Designing a minibinder against a GYD family protein

The site on this target, a GYD family protein from unclassified Betaproteobacteria, posed a problem of mixed chemistry. Its largely helical surface set alanines, methionines and aromatic rings among arginines and glutamates. A binder had to cover the oily parts without cutting charged groups off from water or a partner.

The target sequence was: MSTFVMLTHIDPEVLRNPHSYEELERRAMDAIHAQCPQVQWKSSYAVLGPNDYVDVFEAPDNETAAKVSALIRTHGRAHSEVWAATEWAKFKHMLHEMPA

The starting design, a helical minibinder of 94 residues, was: SERLRREIARLQGLIADDRVERAELVAEADAVQAKLDAAEANGDKKSAKKYENELVRVFLKTILVEQRIYEYQFALFLAKYQLAKVEEAERHHH

Structure prediction before any mutation:
């Protein structure tokens, strides 16, 4: 299992009606549950900035994580990106082990 | 350090190639999205489902290319970091 960070920007038209985005979110999450059952959701945050929310989840591989994002883009009427994530301490350790 | 410089150039080329592929896939996704929107406006549920499925496939390809670009960018960062360490060591032997 690897950690992924997903950044999502919701279509402004969808945000104008709370019932519309809740229904699109439900459809997208239902599709993810059905098609990507191995995904483990860790956290979700509504954020202030160019994106509207950030999700952290675990998935077995890049292709599974990419499919999560594709289902969000298609069913959620939203743009999303998914980033493979490494814990900061692990990243620093890797830099210290690099030869010079 | 010549090996690292060649690796950096190779990664830059791969990133450039993938950016072109991504742009082509984005254009394809836009075209499929337009067909989906038209099918929904016409109430054509069968075509809408077909274009939804196609859109998922095009987005999946697009996102996988985006991930590959990010992987190459990370490899590029590491190669540049290592090159800086090697060049620092070389200066101390002058």
């Amino acid at each position: 299992m690897s950690t992924f960070v997903m950044l999502t920007h919701i279509d402004p038209e969808v945000l104008r009606n709370p019932h519309s985005y809740e229904e699109l979110e439900r459809r997208a999450m239902d599709a993810i549950h059905a098609q990507c059952p191995q995904v483990q959701w860790k956290s979700s945050y509504a954020v202030l900035g160019p994106n509207d929310y950030v999700d952290v989840f675990e998935a077995p591989d890049n292709e599974t994580a990419a499919k999560v994002s594709a289902l969000i883009r298609t069913h959620g009427r939203a743009h999303s990106e998914v980033w493979a994530a490494t814990e900061w301490a692990k990243f620093k350790h890797m830099l210290h082990e690099m030869p010079a | 350090s010549e090996r690292l410089r060649r690796e950096i150039a190779r990664l830059q080329g791969l990133i450039a190639d993938d950016r072109v592929e991504r742009a082509e896939l984005v254009a394809e996704a836009d075209a499929v999205q337009a067909k989906l929107d038209a099918a929904e406006a016409n109430g054509d549920k069968k075509s809408a489902k077909k274009y939804e499925n196609e859109l998922v496939r095009v987005f999946l390809k697009t996102i996988l290319v985006e991930q590959r670009i990010y992987e190459y960018q990370f490899a590029l960062f590491l190669a540049k970091y290592q090159l800086a360490k090697v060049e620092e060591a070389e200066r101390h032997h002058h």

All structures and binding outcomes here were computed, not measured. A script chose the substitutions and made each variant from the parent sequence, meaning the best design up to that point. The binder met the target mainly through its second helix.

The first variant was Leu76Ala, at a second-helix leucine with no lasting target contact. With it introduced, predicted affinity rose. The alanine did not reach the target either, and binder Leu64 lost contact with target Glu63, so the contacts did not explain the gain. Leu76Ala entered the parent sequence.

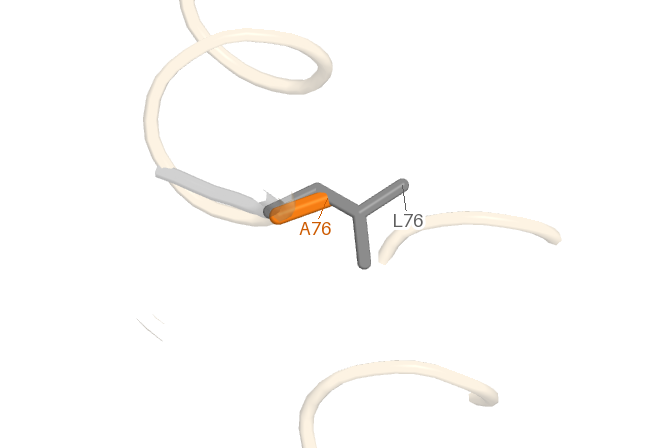
Leu76Ala, with the old side chain gray and the new one orange; target residues are blue in close-ups, but none is near enough here. Each close-up shows one of several predicted models, with close polar atoms joined by dashes; some don't hold up in repeat predictions, and the text doesn't count them.

Ile63Val shortened a side chain that lay against target Ala66, Ser69, Ala70 and Arg73. The computed consequence for complex formation was a gain. Valine kept only Ala66 and Ser69, which suggested that a smaller group sat more comfortably against this stretch of target helix. This substitution was also carried forward.

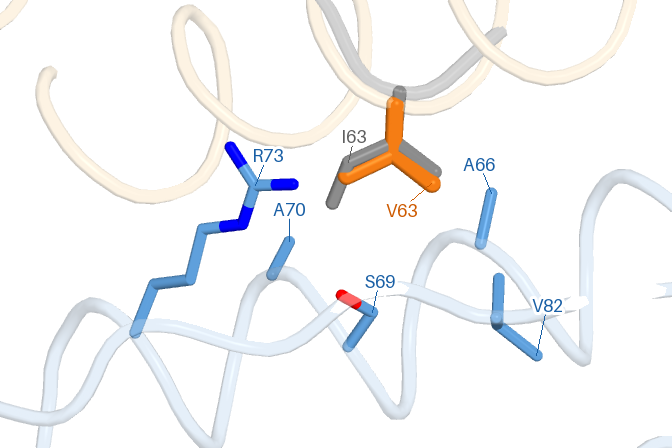
Ile63Val with target Ala66, Ser69, Ala70 and Arg73.

Leu55Val changed a leucine resting on target Thr74. Against the parent sequence, it lost heavily on predicted binding. Valine only grazed the threonine, although binder Val63 and Gln67 picked up contacts elsewhere. Leucine's extra reach was probably needed to close the gap.

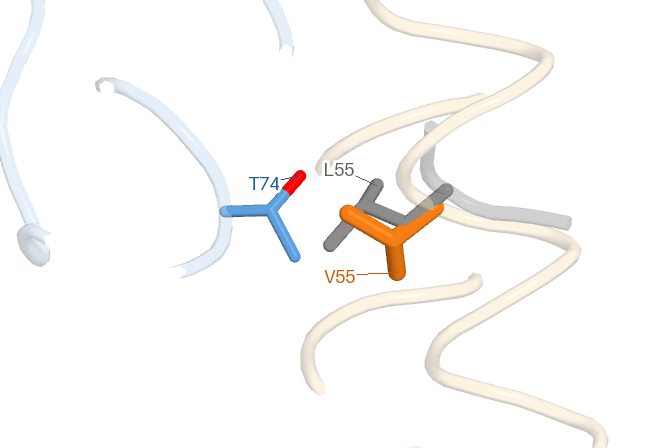
Leu55Val beside target Thr74.

Phe59Tyr added a hydroxyl to a ring covering target Ala70, Arg73 and Thr74. Modelled affinity held steady. Tyrosine covered the same residues, its hydroxyl apparently adding little, and the parent sequence kept phenylalanine.

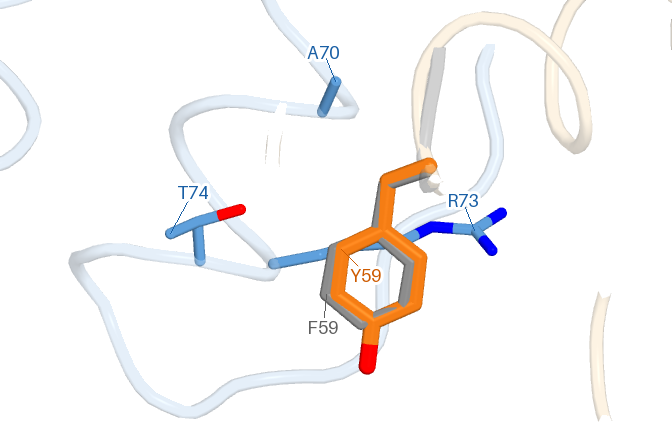
Phe59Tyr with target Ala70, Arg73 and Thr74.

Gln33Lys + Lys85Glu altered two binder helices. Gln33, on the first, brushed target Arg77, while Lys85, on the second, hydrogen-bonded to the backbone of target Met98 and leaned on Ala100. The predicted result for complex formation was a loss. Lys33 put a positive charge near the arginine, Glu85 made no lasting contact, and binder Val86 left target Ala100. Charge repulsion, the missing hydrogen bond or both could have been responsible.

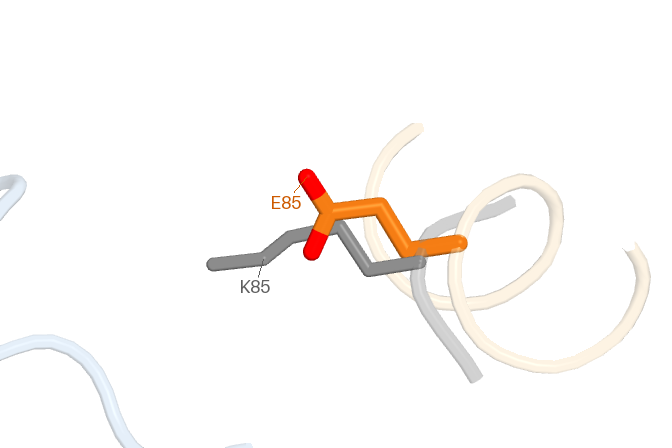
Lys85Glu, with the old binder laid onto the new pose and no target residue near enough to draw.

Glu71Gln removed the charge from a side chain hydrogen-bonded to target Asn62. It likely tied with the parent sequence on computed binding and was not kept. Glutamine only skimmed the asparagine, so that hydrogen bond seemed to be worth little.

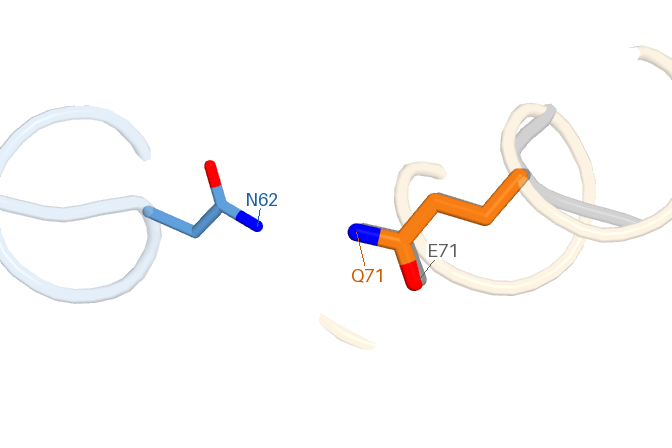
Glu71Gln beside target Asn62.

Leu78Trp replaced a leucine nestled against target Met94 and Met98. With tryptophan there, predicted affinity fell. The ring held only Met98, while binder Phe77 lost target Phe91 and binder Lys85 lost target Met98 and Ala100. Its bulk may have pushed this end of the helix out of place.

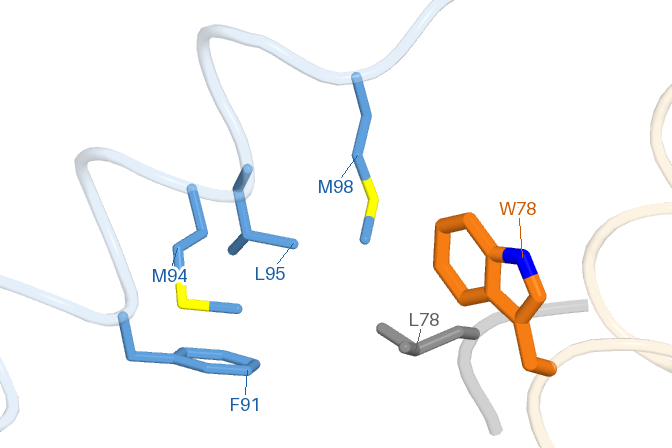
Leu78Trp with target Phe91, Met94, Leu95 and Met98.

Leu78Arg put a charged residue in place of the same methionine-facing leucine. The consequence for modelled complex formation was a large loss. Arginine also kept target Met98 but not Met94. Binder Gln82 lost its hydrogen bond to the backbone of target Pro99, though binder Phe77 gained target Leu95. A charge in this oily patch probably compounded a poor fit.

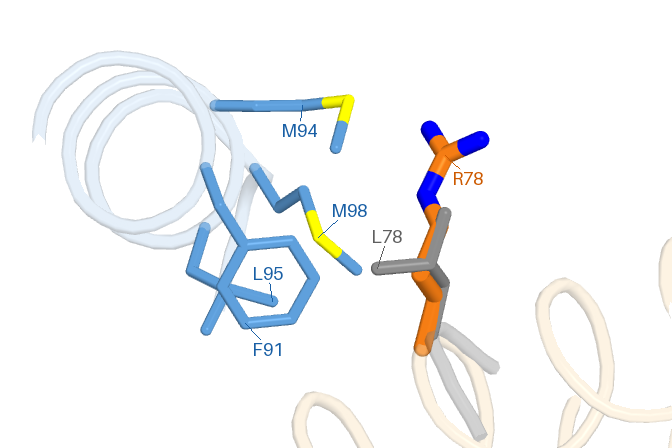
Leu78Arg with target Phe91, Met94, Leu95 and Met98.

Leu64Val + Phe74Trp shrank a leucine touching target Ala66 and enlarged a ring touching target Phe91. The pair lost to the parent sequence on predicted binding. Val64 scarcely reached the alanine, while Trp74 added target Met94 and binder Gln67 engaged target Asn62. The added contacts evidently did not compensate, and neither substitution could be blamed alone.

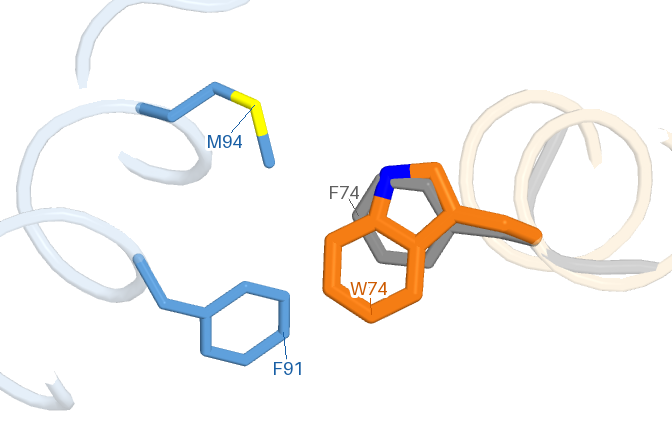
Phe74Trp with target Phe91 and Met94.

Phe59Asp exchanged the ring over target Ala70, Arg73 and Thr74 for a short acid. Computed affinity fell steeply. Aspartate still touched the alanine and arginine and hydrogen-bonded to the threonine, but formed no salt bridge. Partly burying an unpaired charge probably cost more than the hydrogen bond returned.

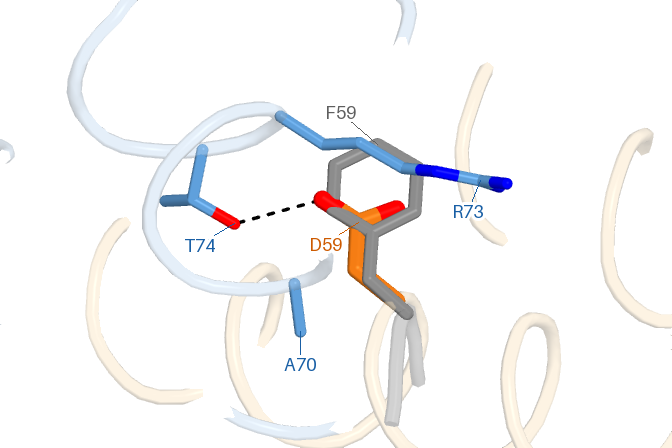
Phe59Asp with target Ala70, Arg73 and Thr74.

Glu66Gln + Gln67Trp changed neighbours, the first salt-bridged to target Arg73 and the second lying against target Val82. For complex formation, the prediction was a large loss. Gln66 made no stable contact, whereas Trp67 spread across target Phe4, Asn62, Val82 and Ala84. The broken salt bridge was a plausible cause, though crowding by tryptophan could not be excluded.

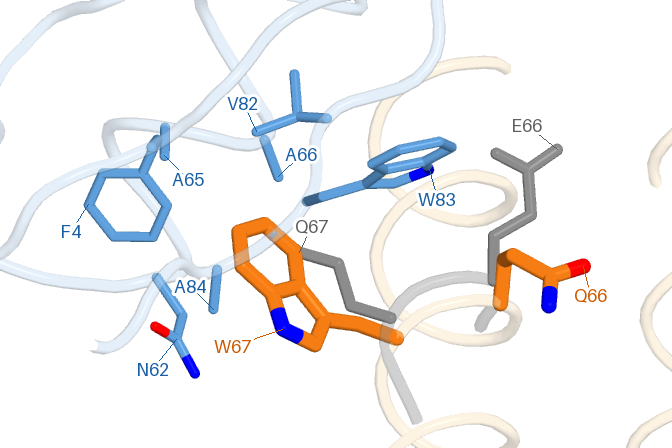
Glu66Gln + Gln67Trp with target Phe4, Asn62, Val82 and Ala84.

Leu64Ile reshaped the leucine on target Ala66 without changing its size. It roughly matched the parent sequence on modelled binding and was set aside. Isoleucine lightly brushed target Glu63 and Ala66, and binder Gln67 gained a hydrogen bond to the backbone of target Asn62. Snug packing here appeared not to be essential.

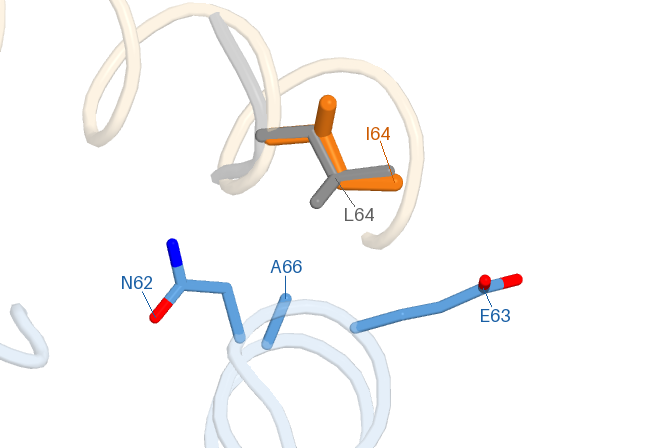
Leu64Ile with target Asn62, Glu63 and Ala66.

Leu60Asp + Tyr70Ile replaced a leucine lying on target Ala66 and Lys67, and a tyrosine that met target Trp83 and hydrogen-bonded to Glu81. With both introduced, predicted affinity dropped sharply. The binder could not be placed reliably on the target, so there were no new contacts to interpret. Charging a nonpolar contact and removing an aromatic one were both possible causes.

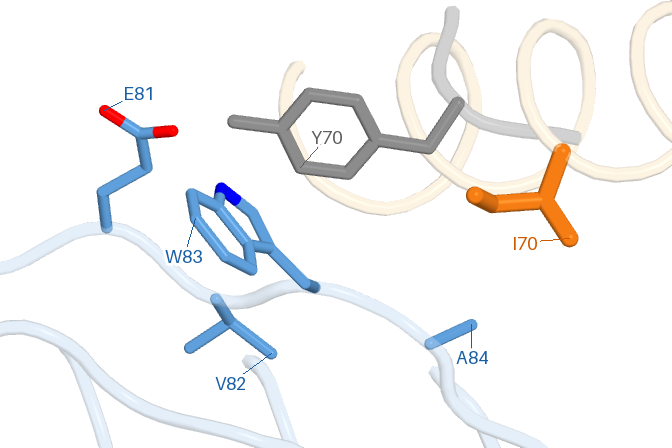
Tyr70Ile with target Glu81, Val82, Trp83 and Ala84.

Val56Leu + Phe59Glu changed a valine touching target Leu71 and Thr74, along with the ring over target Ala70, Arg73 and Thr74. It made no appreciable difference to computed complex formation and was not adopted. Leu56 added target Ala70, Glu59 left the threonine but formed a salt bridge with the arginine, and binder Val63 and Gln67 gained contacts. Glutamate's length may have let it pair its charge where aspartate could not, although the leucine might also have offset a loss.

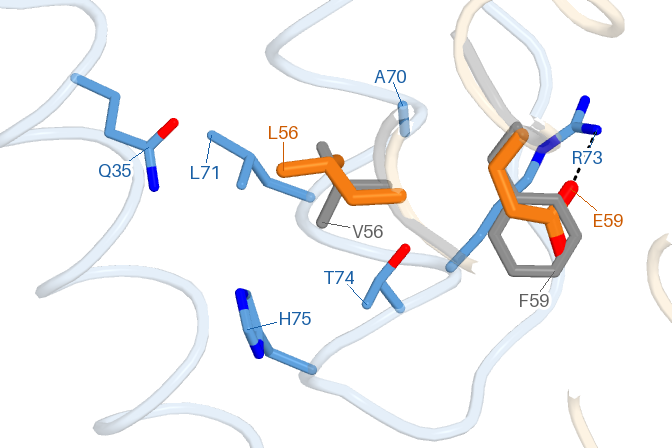
Val56Leu + Phe59Glu with target Ala70, Leu71, Arg73 and Thr74.

Glu66Lys reversed the charge of the glutamate paired with target Arg73. It fell far behind the parent sequence on predicted binding. Lysine bridged to target Glu81 instead, and binder Phe77 lost target Phe91. The new pairing apparently could not replace the old one, consistent with the earlier variant containing Glu66Gln.

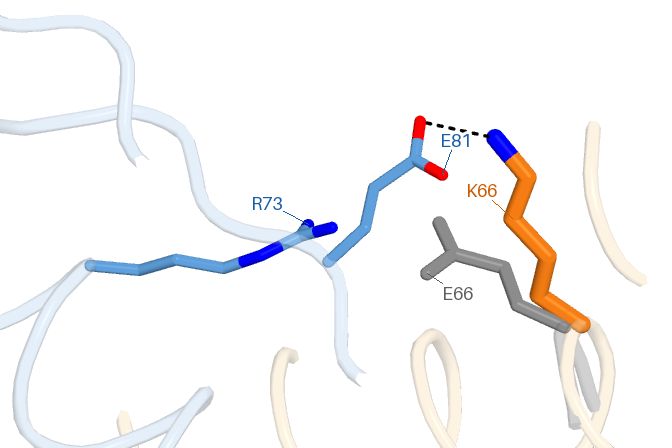
Glu66Lys with target Arg73 and Glu81.

Phe59Asn + Gln67Met replaced the ring over target Ala70, Arg73 and Thr74 and the glutamine against target Val82. With the pair introduced, predicted affinity rose. Asn59 touched the alanine and arginine and hydrogen-bonded to the threonine, as aspartate had, but without a charge. Met67 reached target Phe4, Asn62, Ala66 and Val82, and binder Val63 gained target Arg73. A neutral hydrogen bond and a flexible nonpolar filler could each have helped, but neither was tested alone. Both were kept.

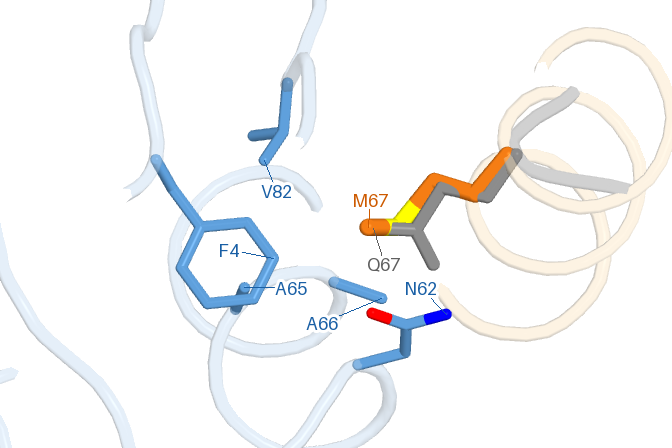
Gln67Met with target Phe4, Asn62, Ala65, Ala66 and Val82.

The best design overall therefore carried Phe59Asn + Ile63Val + Gln67Met + Leu76Ala. It was predicted to bind far better than the starting design, with a confidently modelled interface.

Its sequence was: SERLRREIARLQGLIADDRVERAELVAEADAVQAKLDAAEANGDKKSAKKYENELVRVNLKTVLVEMRIYEYQFAAFLAKYQLAKVEEAERHHH

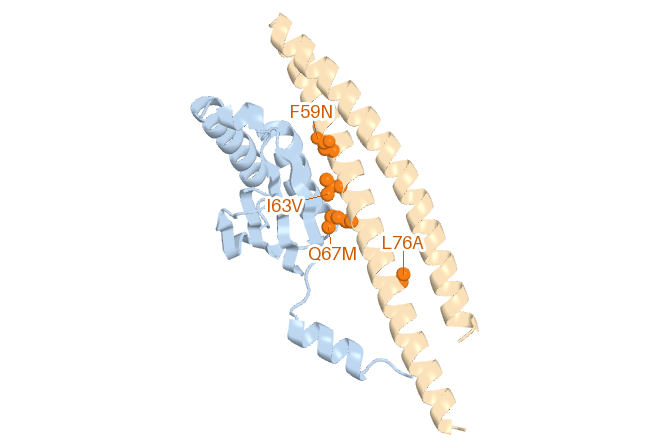
The final complex, with the target pale blue, the binder pale orange and the side chains that differ from the start as orange spheres.

Taken together, the predictions favored a long binder helix with nonpolar side chains sized to their places: Leu55 to reach target Thr74, a compact Val63 against target Ala66 and Ser69, and Leu78 against target Met94 and Met98. The best-supported polar contact was the salt bridge from binder Glu66 to target Arg73. Binder position 59 accepted an aromatic ring, and did best as asparagine when Met67 also filled the space by target Phe4 and Val82. Binder Leu60, Tyr70 and Lys85 looked worth keeping, though only paired substitutions tested them. Binder positions 64 and 71 tolerated isoleucine and glutamine respectively, and alanine was favored at 76 for no visible reason.

On the binder, the predictions argued against shortening Leu55, putting bulk or positive charge at 78, placing aspartate at 59 and giving up the acid at 66. Several weaker-ranked variants gained contacts, so fit and properly paired charges seemed better guides to predicted binding than simply touching more of the target.